Client: Which surface of the target, the ATP synthase epsilon chain from Actinomycetota, does my 66-residue minibinder cover?

The target sequence is MATLNVAMTSTKRNVWEGDASLVVLRTLDGEVGIMPGHSPLMGMLSDGPILIRPVEGEDIRAYIHEGFCTVDGNRVIILAEWLEMASEIDVRQAEQELEEARKQGTEAEVRKQEGRLQVAVGPHH

The starting binder is MTPREVLEIKMEMAFKQIRKMFREINSGKLSREERERTEKKIFEKAELLQELNEKVTEIEEEEARN

Predicted complex (target, then binder):
Amino acid sequence: MATLNVAMTSTKRNVWEGDASLVVLRTLDGEVGIMPGHSPLMGMLSDGPILIRPVEGEDIRAYIHEGFCTVDGNRVIILAEWLEMASEIDVRQAEQELEEARKQGTEAEVRKQEGRLQVAVGPHH
Amino acid sequence: MTPREVLEIKMEMAFKQIRKMFREINSGKLSREERERTEKKIFEKAELLQELNEKVTEIEEEEARN
């Protein structure tokens, strides 16, 4: 079975490289699931969660703040200016920021903090 | 400047160049041929970034041994 060859990096460090069965991310046009055989894609990423499902090991979750993605064949390159890995997100802080954003009615900030929490604790929570 | 710092600067410049190229594509002002050439350059720059990152990783591994 074919796999994706994935590299996810920032301008300051290599974050993860490996073979994966699935990458989920958001472009400016919406959420995209990338599997082996995906047509060529390149674009700017919307701020939001990224999921990589490696062929070996646990899912890789991150929240990206600015970046780009290229897909050519089974080669996937994710480039970020800044990103937060799931373990780097302070859950309590994100919950507090979400509460504050809801009180102020700032929908963009609500969406951001909900996304950071989804990365840190996973979907369905 | 250390070799690692030089590579990091090159990576930042490449990232900025890719951002500029995406802005040009999104402007709607490029002809079809210009857009295709720019897309090809983006692919090439993305691969360059990965090559530079591999070099930084090699330097980090060397430093960890010492």

Consultant: Its two helices lie across a largely hydrophobic face of strands, including target Met42, Met44, Phe68, Ile77 and Leu79, bordered by polar and charged residues. Every structure and effect here is computed, not measured. Substitutions are always in the binder, and each trial is compared with the working design, the best so far.

Client: What is the expected effect of phenylalanine 22 to leucine with glutamate 24 to leucine? Phe22, on the first helix, rests on target Met42, Gly43, Met44 and Phe68; Glu24 has no steady partner.

Consultant: They are expected to diminish binding. No reliable placement emerges for this binder, so contacts cannot explain why.

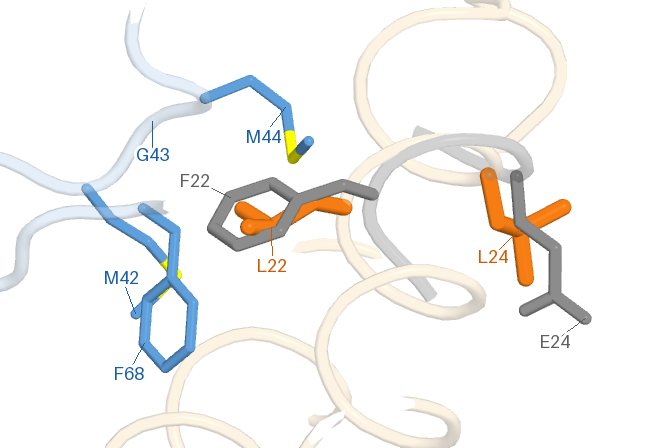
Positions 22 and 24 become leucine near target Met42, Met44 and Phe68, with old side chains gray, new ones orange and target residues blue. The close-ups each come from a single predicted structure, whose polar contacts are dashed; only those that persist from model to model count as bonds in the text.

Client: Is leucine 49 to valine with glutamine 50 to isoleucine an upgrade? On the second helix, they touch target Leu79 and Ala7 respectively.

Consultant: Yes, a large predicted upgrade, and this becomes the working design. Val49 keeps Leu79, while Ile50 touches Ala7 and Ile77 and hydrogen-bonds through its backbone to Asn14. A branched hydrocarbon probably suits that nonpolar patch better than an amide, though neither substitution is tested alone.

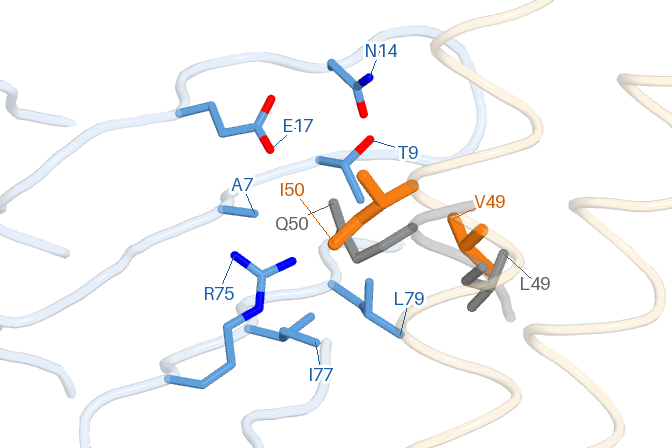
Val49 and Ile50 replace leucine and glutamine near target Ala7, Asn14, Ile77 and Leu79.

Client: Does phenylalanine 15 to histidine with phenylalanine 22 to leucine improve binding? Phe15 touches target Ser10, Thr11, Leu79, Ala80 and Glu81; Phe22 covers Met42 through Met44 and Phe68.

Consultant: No, the prediction is a regression. His15 retains only Thr11 and Leu79, and Leu22 loses Gly43. The smaller, more polar ring at 15 may fill its site poorly.

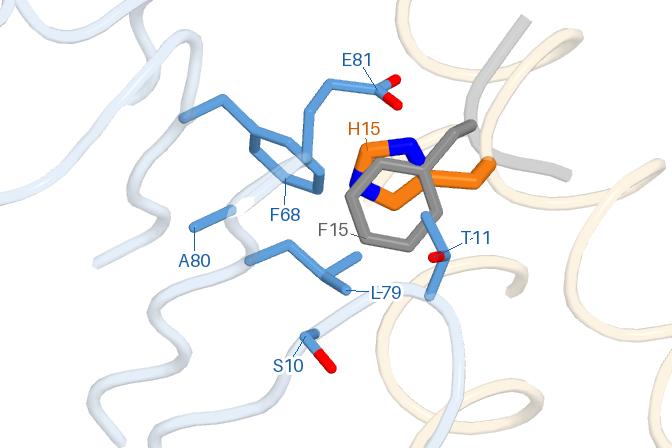
Phenylalanine 15 becomes histidine near target Thr11, Leu79, Ala80 and Glu81.

Client: Should I prioritize glutamine 17 to glutamate with phenylalanine 43 to leucine? Gln17 has no steady contact; Phe43 meets target Met42 and Asp72.

Consultant: Yes, predicted binding rises, so both carry forward. Leu43 keeps those partners and adds Thr70, perhaps fitting more easily than a rigid ring. The binder's Glu17 stays clear of the target, but could contribute indirectly.

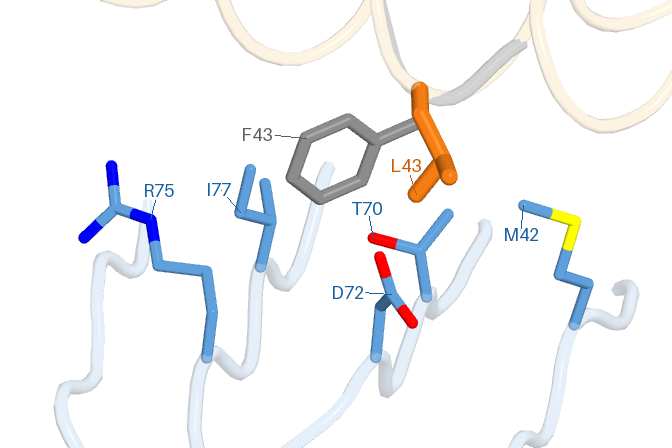
Phenylalanine 43 becomes leucine near target Met42, Thr70 and Asp72.

Client: What should I expect from phenylalanine 22 to lysine with isoleucine 50 to leucine? Phe22 covers its methionine patch; Ile50 contacts target Ala7, Thr9, Ile77 and Asn14.

Consultant: Expect sharply diminished binding. Lys22 hydrogen-bonds to the Met42 backbone and keeps Phe68, but abandons the other packing. Leu50 loses the backbone bond to Asn14. A charge on a greasy patch is plausibly costly, although either substitution could be responsible.

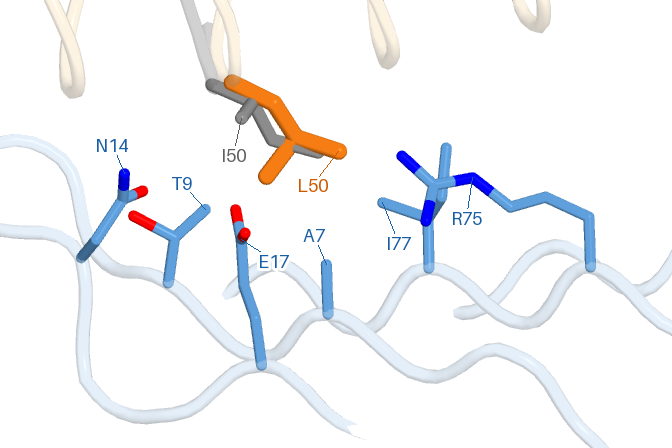
Isoleucine 50 becomes leucine near target Ala7, Thr9, Asn14 and Ile77.

Client: Is it an upgrade to change methionine 11 to alanine, arginine 19 to methionine and threonine 57 to glutamate? Met11 touches target Thr11, Arg19 lies against Phe68 and salt-bridges Glu81, and Thr57 has no steady partner.

Consultant: Yes, a predicted upgrade, and all three join the working design. Met19 settles against Met44, Gly67 and Phe68, Ala11 only grazes Thr11, and Glu57 makes no lasting contact. Binder Glu12 also regains a salt bridge to target Lys12. Hydrophobic packing at 19 may outweigh the lost bridge to Glu81, but the credit cannot be divided.

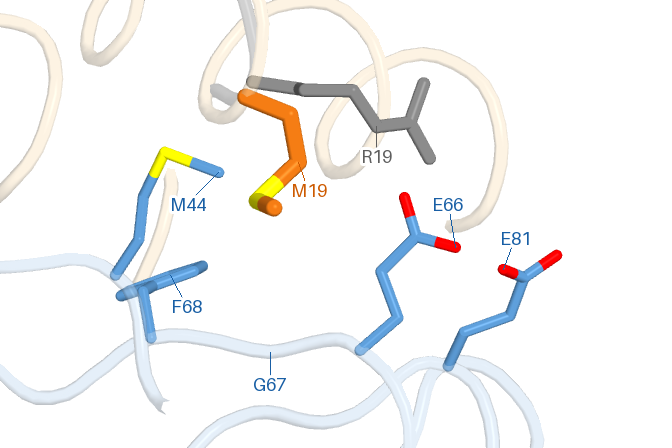
Arginine 19 becomes methionine near target Met44, Gly67, Phe68 and Glu81.

Client: On this working design, does phenylalanine 22 to leucine with glutamate 24 to leucine improve binding? Phe22 still covers target Met42 through Met44 and Phe68, and Glu24 remains unpartnered.

Consultant: No, predicted binding is neither better nor worse. Leu22 keeps all four contacts, and Leu24 makes none. This pair hurts the starting design, so the improved interface may be more forgiving.

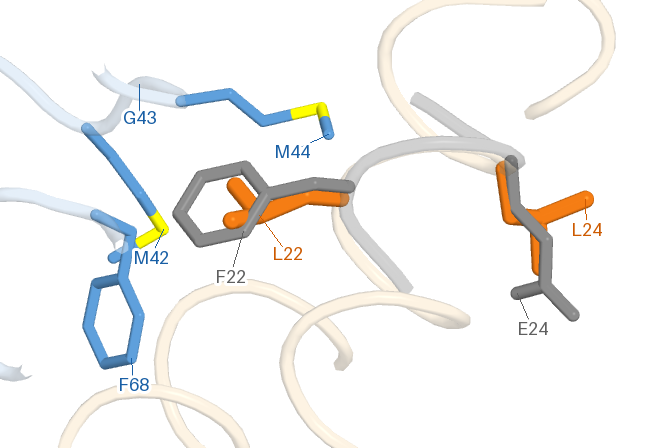
Positions 22 and 24 become leucine, shown with target Met42, Gly43, Met44 and Phe68.

Client: Should I prioritize isoleucine 50 to phenylalanine with glutamate 54 to leucine? Ile50 contacts target Ile77 and Asn14, while Glu54 sits near the like-charged target Glu17.

Consultant: No, predicted binding falls steeply. Phe50 keeps the backbone bond but leaves Ile77 to lie against Ala7, Asn14 and Glu17; Leu54 just brushes Asn14. The ring may be too bulky for isoleucine's place, overwhelming any benefit from removing the repulsion.

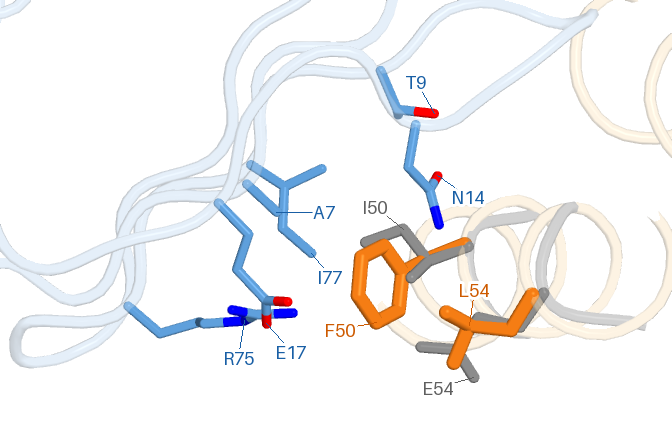
Phe50 and Leu54 replace isoleucine and glutamate near target Asn14, Glu17 and Ile77.

Client: What is the expected effect of alanine 11 to leucine with glutamate 47 to methionine? Ala11 grazes target Thr11; Glu47 salt-bridges Arg75 and leans on Ile77.

Consultant: They are expected to weaken binding. Leu11 gains no real contact, and Met47 scarcely reaches Arg75 or Ile77. Losing the charge pair without replacement packing is a likely cause.

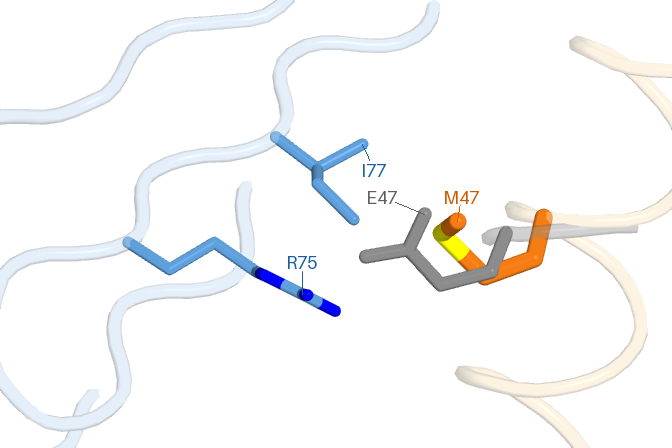
Glutamate 47 becomes methionine near target Arg75 and Ile77.

Client: Is phenylalanine 15 to methionine with asparagine 53 to arginine an upgrade? Phe15 spans target Thr11, Glu66 through Phe68 and Leu79 through Glu81. Asn53 hydrogen-bonds to Thr9, Asn14 and the Ser10 backbone, and touches Arg13.

Consultant: No, a predicted downgrade. Met15 keeps only Thr11 and Leu79, as histidine does, suggesting this site favors a broad hydrophobic ring. Arg53 bonds to Asn14 and the Thr11 and Lys12 backbones, but brings positive charge beside Lys12 and Arg13, which may also hurt.

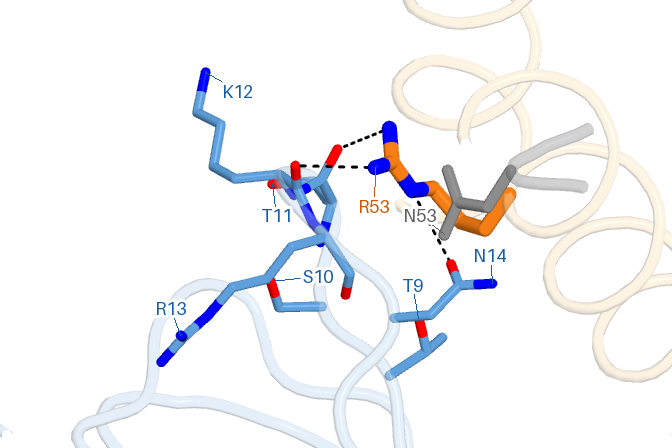
Asparagine 53 becomes arginine beside target Thr9 through Asn14.

Client: Does phenylalanine 22 to leucine with leucine 43 to lysine represent an improvement? Phe22 occupies its usual patch; Leu43 touches target Met42, Thr70 and Asp72.

Consultant: No, modelled binding is about level. Leu22 retains its partners. Lys43 keeps Met42 and trades Thr70 for a salt bridge with Asp72, possibly an even exchange.

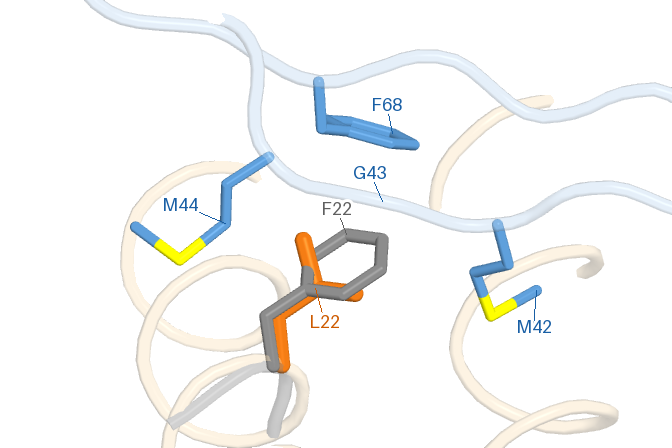
Phenylalanine 22 becomes leucine near target Met42, Met44 and Phe68.

Client: Should I prioritize phenylalanine 22 to tyrosine with leucine 43 to valine? Both original residues touch target Met42, from opposite helices.

Consultant: There is no particular reason to, as predicted binding is essentially unchanged. Tyr22 preserves phenylalanine's contacts, while the shorter Val43 hardly reaches Met42 and Asp72. Close packing at 43 seems dispensable.

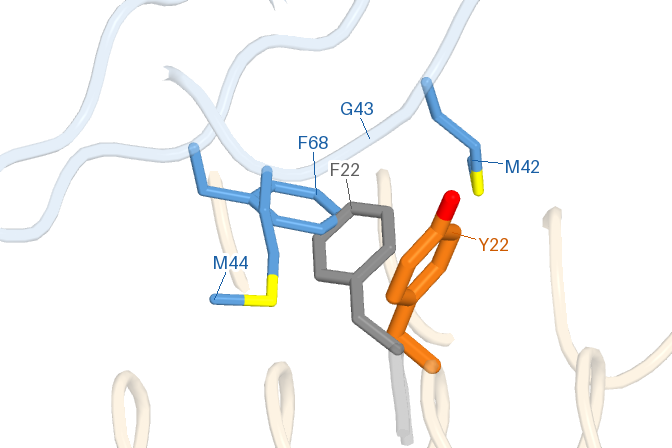
Phenylalanine 22 becomes tyrosine near target Met42, Met44 and Phe68.

Client: What effect is expected from glutamate 12 to glutamine with phenylalanine 22 to methionine? Glu12 salt-bridges target Lys12; Phe22 spans Met42 through Met44 and Phe68.

Consultant: No appreciable effect on binding is expected. Gln12 merely skims Thr11 and Lys12, and Met22 keeps everything but Phe68. That salt bridge probably contributes little, and a flexible hydrophobic chain apparently suffices at 22.

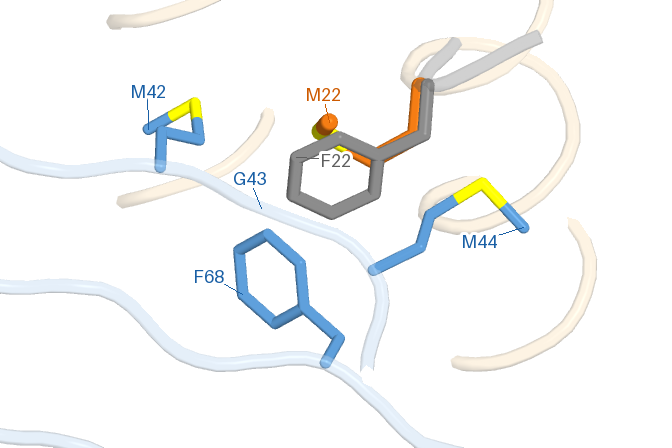
Phenylalanine 22 becomes methionine near target Met42, Met44 and Phe68.

Client: Is glutamate 12 to histidine with alanine 46 to valine an upgrade? Glu12 pairs with target Lys12; Ala46 sits against Phe68 and Ile77.

Consultant: No, a sideways move in the predictions. His12 hydrogen-bonds to Thr11 instead, and Val46 keeps Ile77 while swapping Phe68 for Thr70. There seems to be room for a slightly larger side chain, without obvious reward.

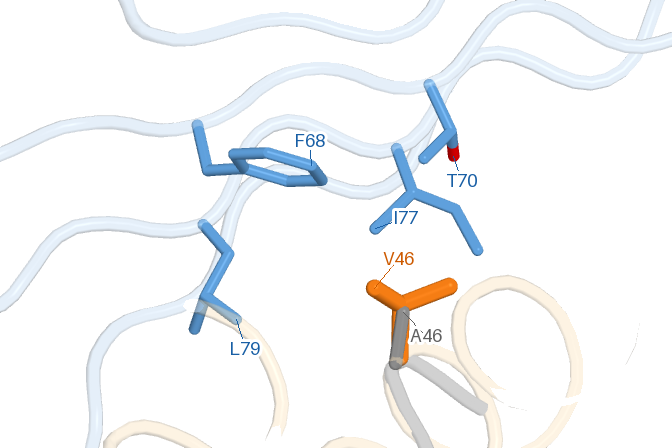
Alanine 46 becomes valine near target Phe68, Thr70 and Ile77.

Client: Does glutamate 12 to threonine with isoleucine 42 to histidine improve binding? Glu12 has its bridge to target Lys12, and Ile42 rests on target Met42.

Consultant: No, a large regression is predicted. Thr12 loses steady contact. His42 touches Met42 and Phe68, but binder Phe22 loses Phe68 and Leu43 loses Met42. Since other replacements at 12 are tolerated, I suspect the polar ring disturbs this hydrophobic cluster.

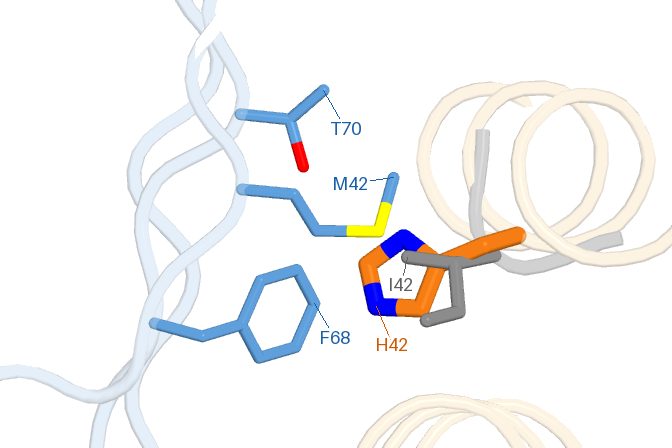
Isoleucine 42 becomes histidine near target Met42, Phe68 and Thr70.

Client: Should I prioritize methionine 19 to histidine with isoleucine 42 to leucine? Met19 touches target Met44, Gly67 and Phe68; Ile42 touches Met42.

Consultant: No, computed binding falls. Leu42 keeps its partner, but His19 holds none of methionine's, making lost packing at 19 the likelier explanation.

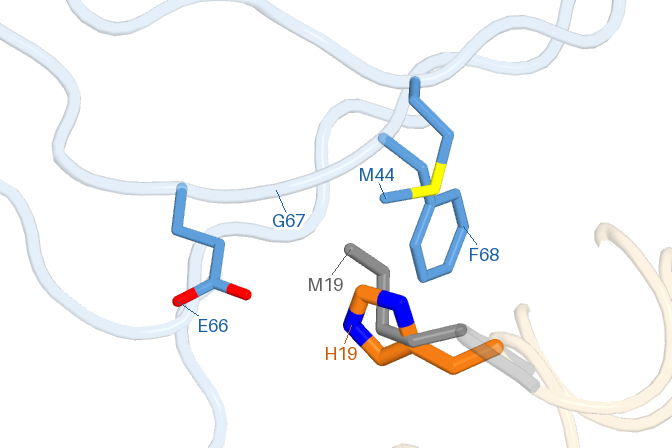
Methionine 19 becomes histidine near target Met44, Gly67 and Phe68.

Client: What should I expect from glutamate 12 to arginine, lysine 20 to arginine and phenylalanine 22 to leucine? Glu12 pairs with target Lys12, Lys20 has no steady partner, and Phe22 covers the methionine patch.

Consultant: Expect about the same binding. Arg12 approaches the like-charged Lys12 but salt-bridges Glu81, perhaps compensating. Arg20 stays out of contact, and Leu22 keeps Met42, Met44 and Phe68.

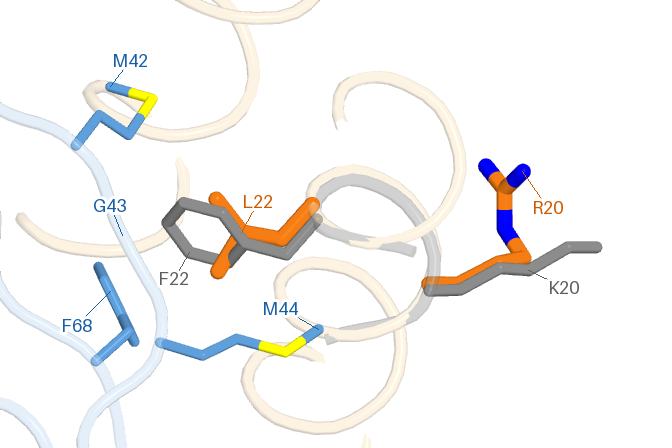
Leu22 and Arg20 replace phenylalanine and lysine, shown with target Met42, Met44 and Phe68.

Client: Which design comes out best?

Consultant: The working design carrying Ala11, Glu17, Met19, Leu43, Val49, Ile50 and Glu57. It is predicted to bind far better than the start, with a confidently modelled interface.

Its sequence is MTPREVLEIKAEMAFKEIMKMFREINSGKLSREERERTEKKILEKAELVIELNEKVEEIEEEEARN

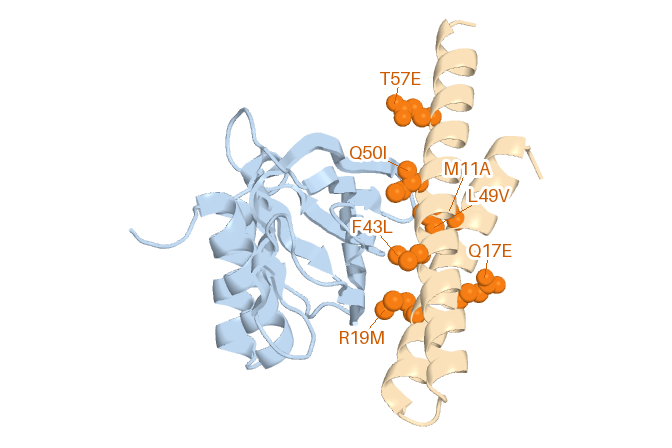
The final complex shows the target in pale blue, the binder in pale orange and side chains differing from the start as orange spheres.

Client: So what does this target want from a binder?

Consultant: The predictions favor a hydrophobic center with matched polar edges, though substitutions come in groups, so individual roles are inferred. On the first helix, that means phenylalanine at 15 reaching target Leu79 and its neighbors, methionine at 19 against Met44 and Phe68, and a hydrophobic side chain at 22, where leucine, methionine and tyrosine also serve in the improved design.

On the second helix, they favor an aliphatic residue at 42 against target Met42, a small one at 46, and valine at 49 with isoleucine at 50 over Leu79 and Ile77. Keep Glu47 opposite target Arg75, and Asn53 bonded to Thr9, Ser10 and Asn14. Positions 12 and 43 are permissive.

Designs fare worse with histidine at 15, 19 or 42, methionine at 15 or 47, lysine at 22, leucine or phenylalanine at 50, or arginine at 53, so the predictions favor avoiding those.